# Fitting a helical minibinder to the loops of a bacterial cupredoxin

A loop methionine, flanked by an alanine and a lysine, is the most distinctive residue of this site on the cupredoxin domain-containing protein from a Bdellovibrionales bacterium. The binder facing it is a helical miniprotein of 76 residues. All structures and binding effects here come from computation rather than experiment.

Target sequence: MKTLALFLSMIGLSSFAHAGQTHNVEVTQKGFEPSRIEVKAGEEVTLNITRKVKVTCAKKVTVPSEKIEKDLPLNKVVSVTFTPSKKGEIKFGCAMKQMLGGVIVVN

Starting binder: DEVEEIKRELLEFMREVLEDLERKLRPEIPEYLREYRREFETLEENIEELKESEVKKAAERSMRLQQKLYDRVEAQ

Computed backbone of the complex, before any changes:
Amino acid sequence: MKTLALFLSMIGLSSFAHAGQTHNVEVTQKGFEPSRIEVKAGEEVTLNITRKVKVTCAKKVTVPSEKIEKDLPLNKVVSVTFTPSKKGEIKFGCAMKQMLGGVIVVN
Amino acid sequence: DEVEEIKRELLEFMREVLEDLERKLRPEIPEYLREYRREFETLEENIEELKESEVKKAAERSMRLQQKLYDRVEAQ
């Protein structure tokens, strides 16, 4: 009887666990993969970014509209977190005017 | 200033690409590698005279050419 009650509680908690948005991104020779990421407005977004290649313009990642700039050391996971407030597109990418980068599509 | 920083970053990126590709491509150097080297040498000679729009176009061309060259590295 007590185990059945705990099972129902766990189902309810699972519903609350989906509040955030986490996306894994790699910097490869082709660029940021994936380069197009869909998210919902008003929910916190975390990009877990790993640079896998030595020769790239993406030794830093920038998200200019969020005033974010972070170093991307080789083979290290770097987390970039922000909460987009409105629908549209947010550009991200290398410091060379996002010549290598992508877009976050906010729905 | 910001334009001068982008110029330095572009030249450093192209130099690193050239050095890396010269080690990775087989001795039969493809025409695109020679084109990339020529682009770099021309850009390095003229960089002080370039306007921001010209630097952006050079960066876009550099990205396209290096992607083609790295595709060839994967194919060999």

That methionine is the target's Met96. With Val55, Thr56, Cys57, Met99 and Leu100 it forms a largely nonpolar patch, accompanied by the polar Gln29, Lys30, Lys59 and Lys97.

At the start, the binder's first helix lays Leu10 and Phe13 against target Met96, while its third helix meets target Met99, Leu100, Gln29 and Lys30. Each candidate is made from the parent, meaning the best design so far, and judged against it. Substitutions always refer to the binder.

## Candidate 1: K56V

With K56V, the modelled interface improves. In the binder's third helix, Lys56 rests against target Met99, and valine keeps that contact. Binder Met63 also reaches target Met99, although binder Gln66 loses its hydrogen bond to target Gln29. A compact hydrocarbon probably suits the methionine better than a flexible, charged chain does. K56V is carried forward.

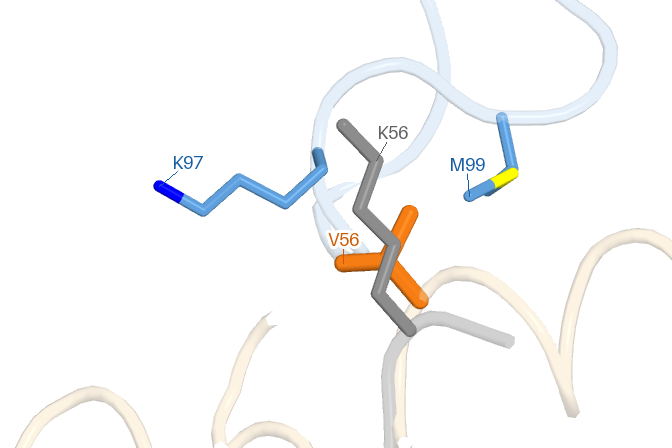
K56V beside target Lys97 and Met99, with the old side chain in gray, the new one in orange and target residues in blue. These views use one predicted model apiece and draw its polar contacts as dashes; the description keeps to bonds found in a majority of the models.

## Candidate 2: Q66R

The Q66R candidate is predicted to bind worse. Gln66, farther along the binder's third helix, only grazes target Leu100, whereas arginine hydrogen-bonds to the backbone of target Val55. Binder Val56 gains contact with target Lys97, but binder Phe13 leaves target Val55 and binder Met63 leaves target Met99. The new bond apparently does not repay the lost nonpolar packing, and the parent stays.

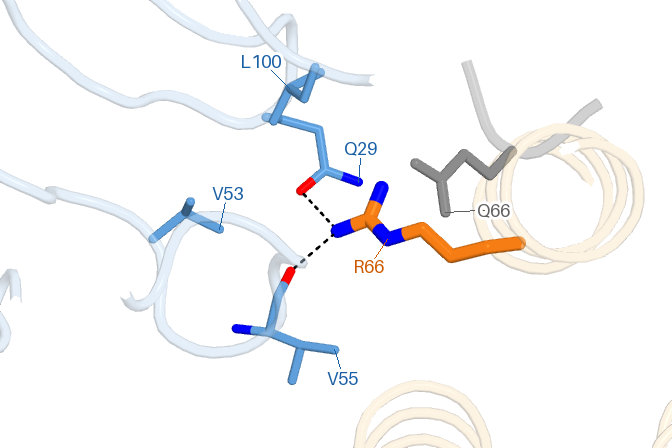
Q66R with target Gln29, Val53, Val55 and Leu100.

## Candidate 3: A59M

Predicted binding is improved by A59M. Ala59 in the binder's third helix hardly reaches target Met99, while methionine lies across target Met96, Lys97 and Met99. The longer, pliable side chain likely fills space that alanine leaves empty, enough to outweigh the loss of the salt bridge between binder Glu2 and target Lys97. The parent is now K56V/A59M.

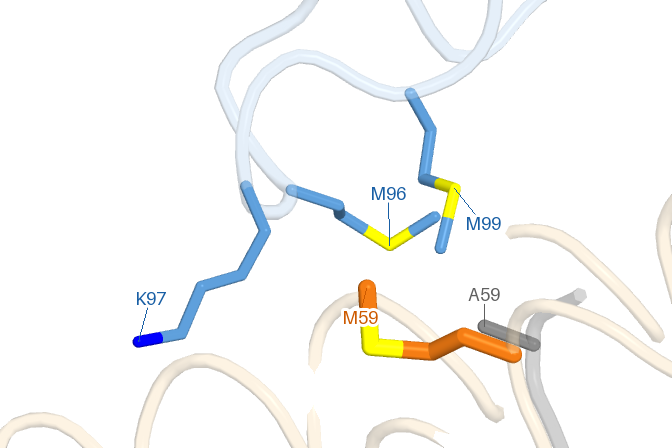
A59M with target Met96, Lys97 and Met99.

## Candidate 4: Q66R

On this parent, Q66R improves the modelled interface. Binder Gln66 only brushes target Gln29, but arginine hydrogen-bonds to that residue's backbone, and binder Gln67 gains a hydrogen bond to the same glutamine.

Compared with candidate 2, the arginine has a different partner and costs no packing. The two sequences differ only at binder position 59, so Met59 may seat the helix in a way that suits arginine. Q66R joins the parent.

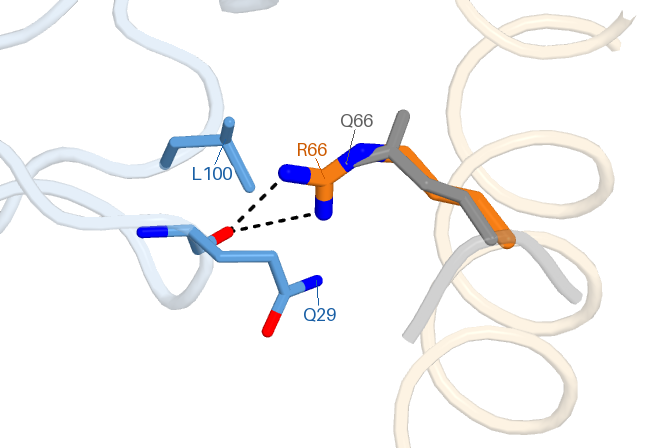
Q66R with target Gln29 and Leu100.

## Candidate 5: K68S

K68S sharply reduces predicted binding. Neither lysine nor serine at this position in the binder's third helix has a lasting contact with the target, so the contacts do not explain the result. Serine's lower preference for helices is one possible cause. The parent keeps Lys68.

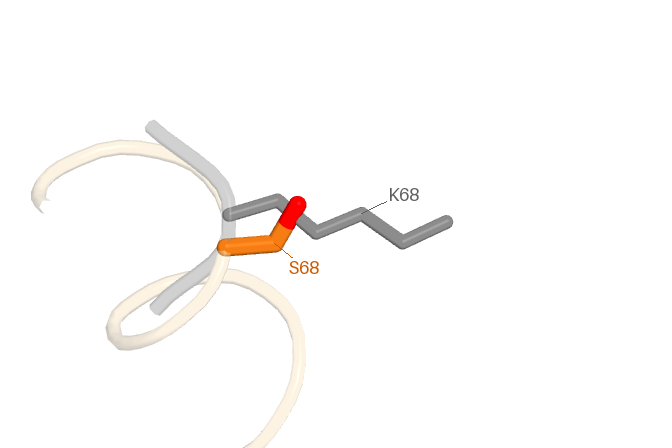
K68S, with the old binder superimposed on the new pose and no target residue near enough to draw.

## Candidate 6: M63F

With M63F, the modelled interface deteriorates severely. Met63 in the binder's third helix sits against target Met99 and Leu100, but the phenylalanine variant cannot be placed reliably on the target, leaving no new contacts to interpret. A rigid ring may be hard to accommodate in this particular parent, which is retained.

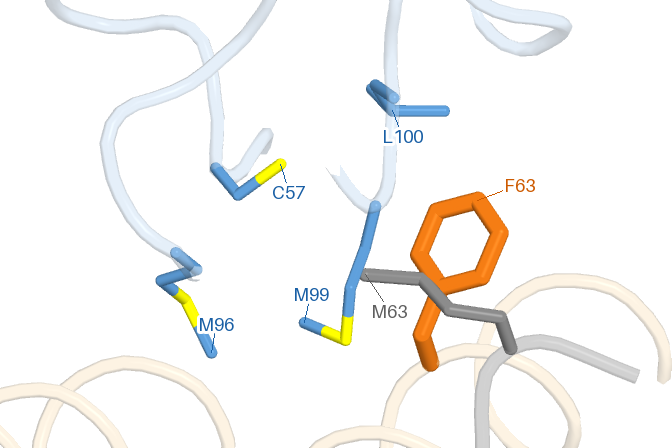
M63F with target Cys57, Met96, Met99 and Leu100.

## Candidate 7: I29N/P30A/K51S/M63F

The combination I29N/P30A/K51S/M63F is predicted to bind better. Binder Phe63 keeps methionine's contacts with target Met99 and Leu100 and extends to target Cys57 and Met96. Binder Val56 also picks up target Lys97. Positions 29 and 30 in the binder's second helix and 51 in a loop make no persistent target contact before or after.

Since M63F alone does badly on the same parent, something among the other substitutions evidently lets the ring fit, perhaps by adjusting how the helices sit together. No single substitution can take credit for the gain, and all four are carried forward.

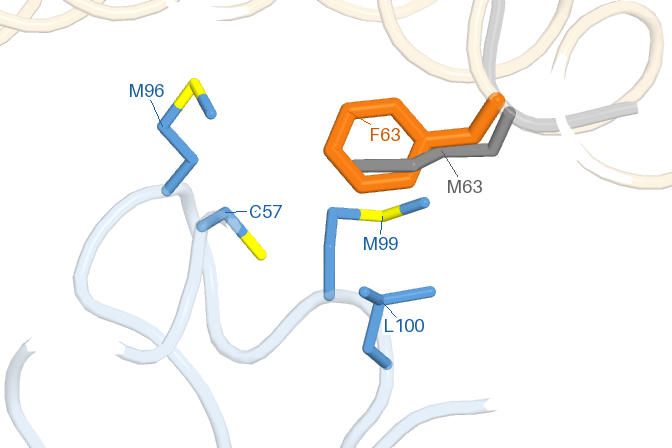
M63F in the combined candidate, with target Cys57, Met96, Met99 and Leu100.

## Candidate 8: E52M

Predicted binding is essentially unchanged by E52M. Glu52, early in the binder's third helix, forms a salt bridge with target Lys97, which methionine merely skims. The ion pair may be worth little, as is common where water competes for both charges. The parent keeps its glutamate.

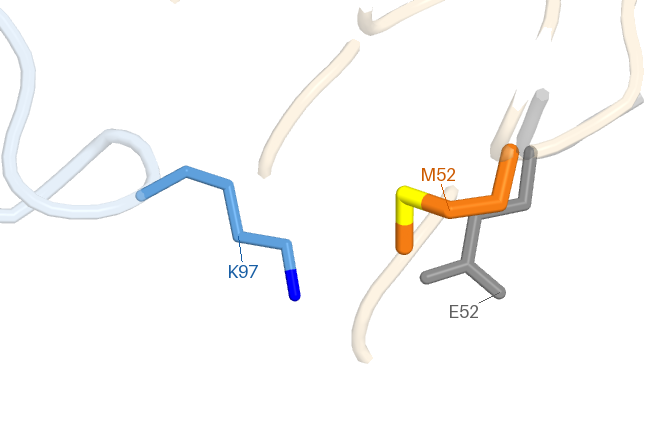
E52M beside target Lys97.

## Candidate 9: R66Q

The reversion R66Q is predicted to bind much worse. Glutamine still hydrogen-bonds to the backbone of target Gln29, so that bond alone does not account for arginine's advantage.

Elsewhere, binder Leu10, Val56 and Phe63 lose target Met96, Lys97 and Cys57, respectively. In exchange, binder Phe13 meets target Leu100, binder Glu60 meets target Met99, and binder Gln67 bonds to the backbone of target Lys30. This suggests a shift to a less favorable seating, and binder Arg66 stays.

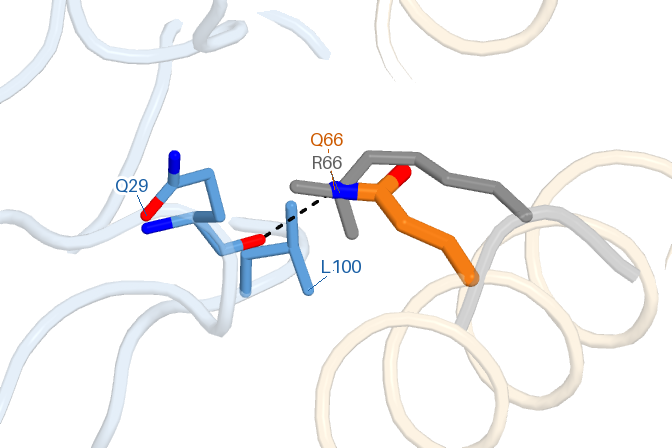
R66Q with target Gln29 and Leu100.

## Candidate 10: E9N/F13M/Y70R/D71N

Under E9N/F13M/Y70R/D71N, the modelled interface deteriorates greatly. In the parent's first helix, Glu9 touches target Met96, and Phe13 spans target Val55, Thr56, Cys57 and Met96. In its third helix, Tyr70 leans on target Gln29, while Asp71 has no stable partner on the target.

The candidate has no dependable bound arrangement and is dropped. Removing both aromatic rings is a plausible cause, but the four effects cannot be separated.

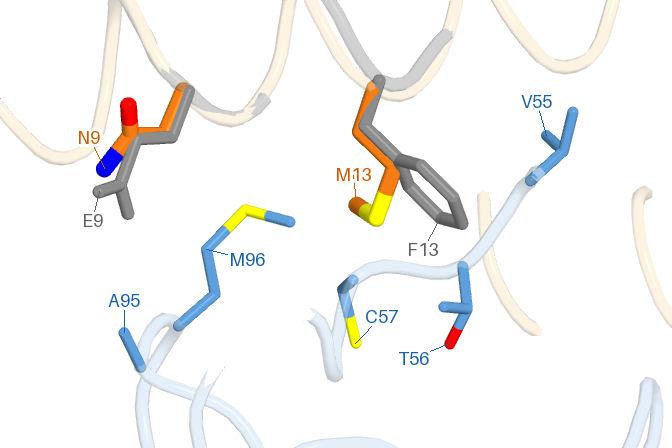
F13M and E9N, with the variant overlaid on the parent's pose beside target Val55, Thr56, Cys57, Ala95 and Met96.

## Candidate 11: M59Y

M59Y leaves predicted binding greatly reduced. Binder Met59 fits against target Met96, Lys97 and Met99, whereas with tyrosine the binder's placement becomes uncertain. Taken with A59M, this suggests a space that rewards more reach than alanine offers but cannot take a stiff, hydroxyl-bearing ring. Methionine is retained.

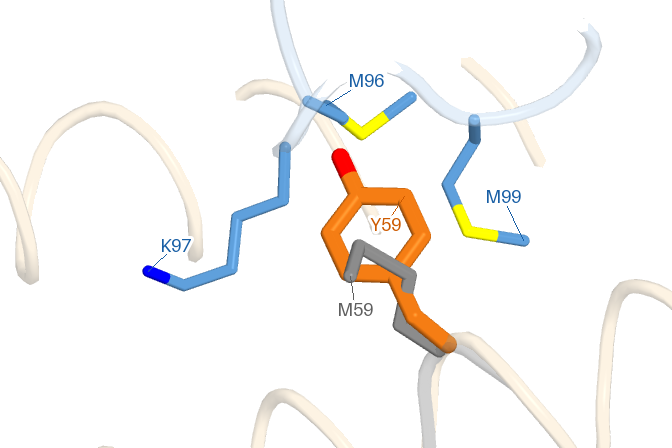
M59Y overlaid on the parent's pose, with target Met96, Lys97 and Met99.

## Candidate 12: V17F

The V17F candidate is predicted to bind far worse. Val17 in the binder's first helix makes only glancing contact with target Val55, and phenylalanine does no more. Meanwhile, binder Phe13 loses target Val55, and binder Gln67 loses its hydrogen bond to target Gln29. The added ring may crowd binder Phe13, one helical turn away, and it is not kept.

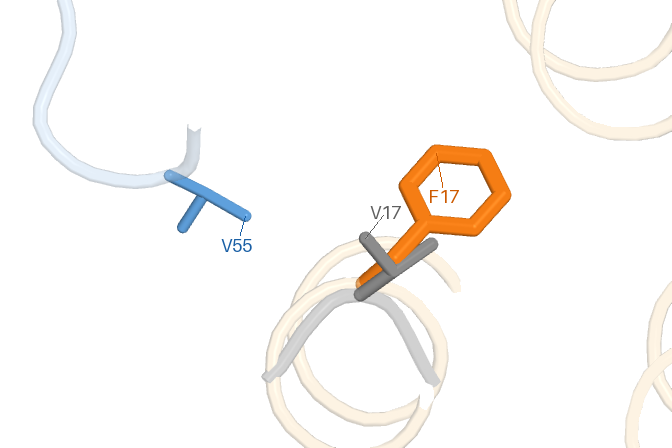
V17F beside target Val55.

## Candidate 13: E52N

With E52N, predicted binding stays about the same. Asparagine gives up binder Glu52's salt bridge to target Lys97 and finds no regular contact in its place. Both a polar and a nonpolar replacement have now removed this bridge at no clear cost, which suggests it is dispensable. The parent is unchanged.

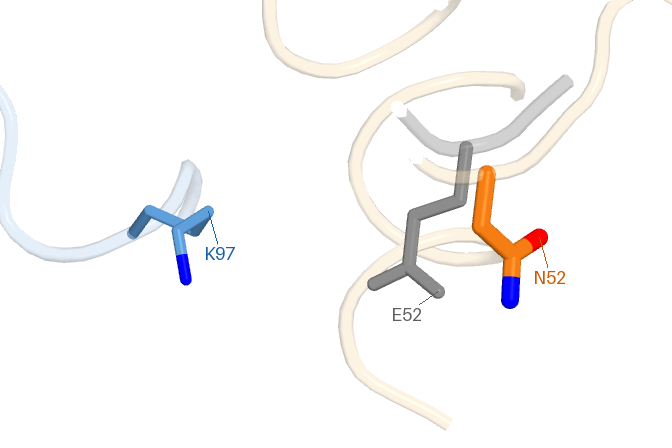
E52N beside target Lys97.

## Candidate 14: F13L

F13L reduces predicted binding. Leucine holds on to target Thr56, Cys57 and Met96 but misses target Val55, which phenylalanine covers. Binder Leu10 also loses target Met96, and binder Gln67 its hydrogen bond to target Gln29.

New contacts from binder Arg66 to target Leu100 and from binder Gln67 to target Lys30 do not compensate. The breadth of the ring seems to matter as well as its nonpolar character, so binder Phe13 stays.

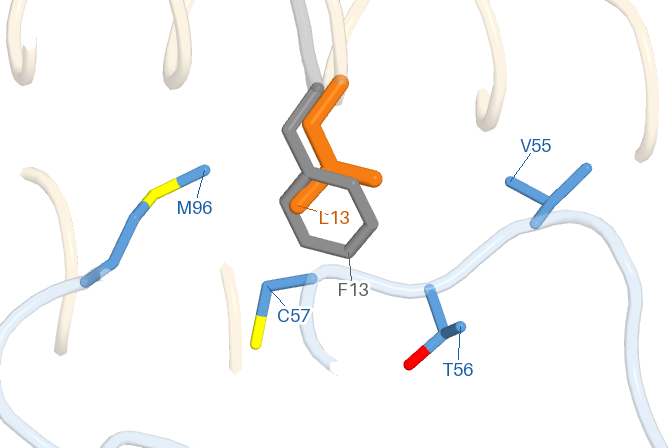
F13L with target Val55, Thr56, Cys57 and Met96.

## Candidate 15: Y70E

The modelled interface deteriorates markedly with Y70E. Glutamate still lies against target Gln29, as tyrosine does, but binder Arg66 switches from the backbone of target Gln29 to that of target Val55, and binder Phe13 loses that valine. The same arginine bond and lost packing appear in candidate 2.

Tyrosine may help orient the arginine a turn away, or the new negative charge may redirect it. The parent keeps Tyr70.

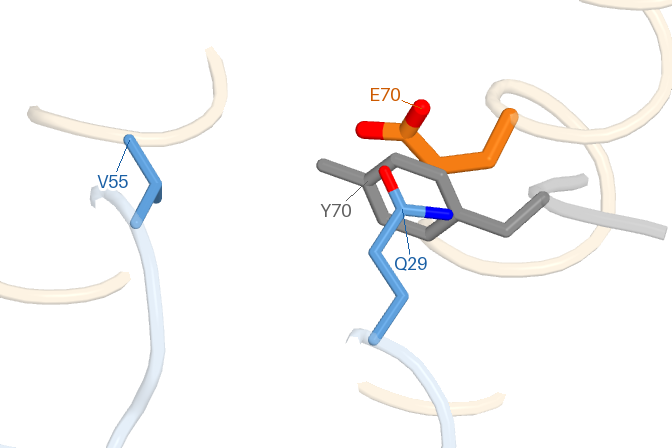
Y70E with target Gln29 and Val55.

## Candidate 16: V17M

Predicted binding is strongly reduced by V17M. Methionine makes fuller contact with target Val55 than binder Val17 does, yet binder Phe13 loses that same residue. Binder Val56 also parts from target Lys97, and binder Gln67 no longer bonds to target Gln29. The new contact seems to displace more useful ones, and the substitution is discarded.

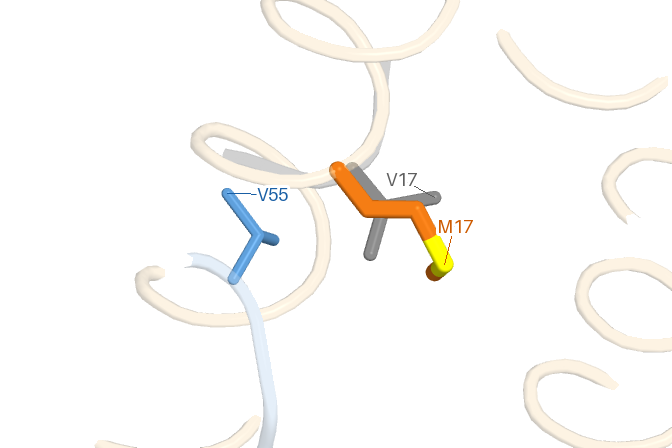
V17M beside target Val55.

## Candidate 17: V17W

With V17W, the design is predicted to bind much worse. Where valine hardly meets the target, tryptophan covers target Val55, Thr56 and Cys57. Once more, binder Phe13 loses target Val55, and the hydrogen bond from binder Gln67 to target Gln29 disappears.

All three larger residues share these losses, suggesting that bulk here disturbs the binder's seating however much surface it touches. Binder Val17 stays.

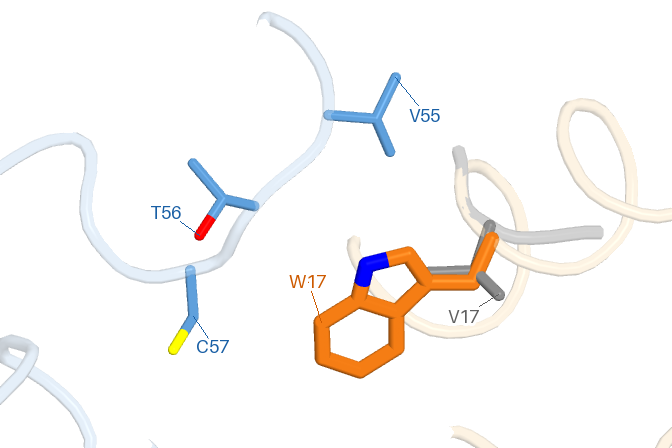
V17W with target Val55, Thr56 and Cys57.

## Candidate 18: F63Y

F63Y makes the modelled interface deteriorate steeply. Tyrosine retains target Met99 and Leu100 but gives up phenylalanine's contacts with target Cys57 and Met96. Binder Leu10 also loses target Met96, and binder Gln67 its bond to target Gln29. The only addition is a hydroxyl, which probably lacks room or a hydrogen-bonding partner in this nonpolar patch. Phenylalanine is retained.

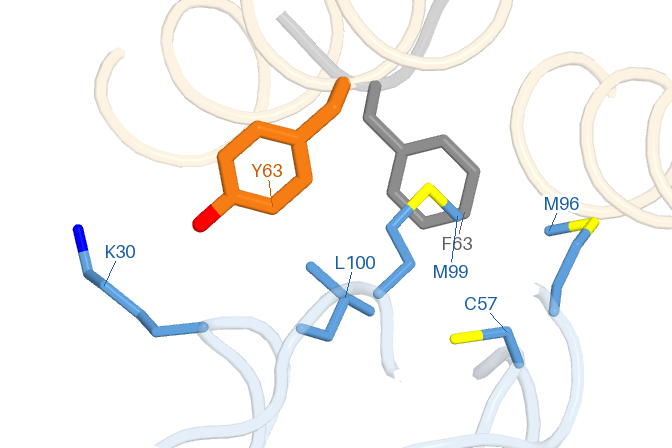
F63Y with target Lys30, Cys57, Met96, Met99 and Leu100.

## Candidate 19: R66H

The R66H candidate is predicted to bind far worse. Histidine settles on target Leu100 instead of bonding to the backbone of target Gln29. Binder Gln67 moves from target Gln29 to Lys30, binder Glu60 gains target Met99, and binder Leu10 and Phe63 both lose target Met96.

The pattern resembles R66Q, suggesting that arginine's length or charge helps hold this parent in register. Histidine is not adopted.

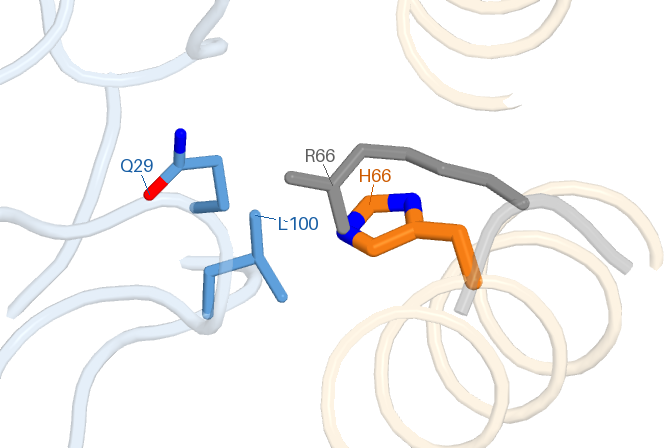
R66H with target Gln29 and Leu100.

## The resulting design: I29N/P30A/K51S/K56V/A59M/M63F/Q66R

Candidate 7 is the best design overall. It is predicted to bind far better than the starting binder, and its interface is modelled with confidence.

Final binder: DEVEEIKRELLEFMREVLEDLERKLRPENAEYLREYRREFETLEENIEELSESEVVKAMERSFRLRQKLYDRVEAQ

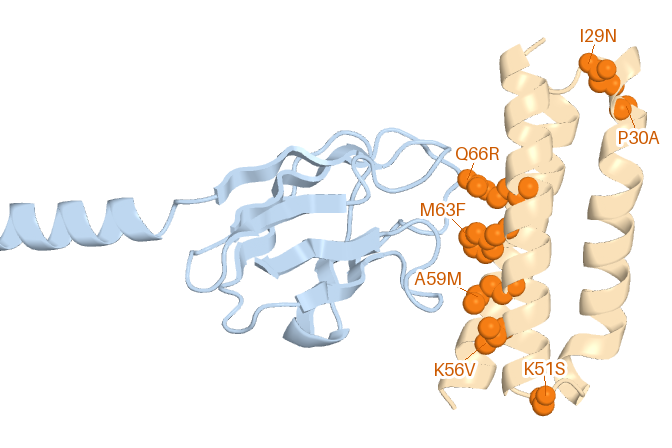
The whole final complex, with the target in pale blue, the binder in pale orange and side chains that differ from the start as orange spheres.

## What this target wants from a binder

The predictions favor well-fitted nonpolar side chains converging on target Met96. Binder Phe13 links it to target Val55, Thr56 and Cys57, the flexible binder Met59 links it to target Lys97 and Met99, and binder Phe63 links it to target Cys57, Met99 and Leu100. That last ring is favored only in the company of I29N/P30A/K51S, so the set is best kept together. Binder Ile6, Leu10 and Val56 add packing around this center.

At the polar edge, the predictions favor binder Arg66, Gln67 and Tyr70 gathered on target Gln29, with arginine helping only once binder Met59 is present. The salt bridge from binder Glu52 to target Lys97 appears optional, while the one from binder Glu16 to target Lys59 is untested.

On the binder, the predictions argue against enlarging Val17, shrinking Phe13, placing tyrosine at 59 or 63, shortening Arg66 and putting glutamate at 70. They also disfavor serine at 68, even though it has no steady contact with the target. Above all, they favor keeping the packing on target Val55 and Met96 intact over gaining new contacts at its expense.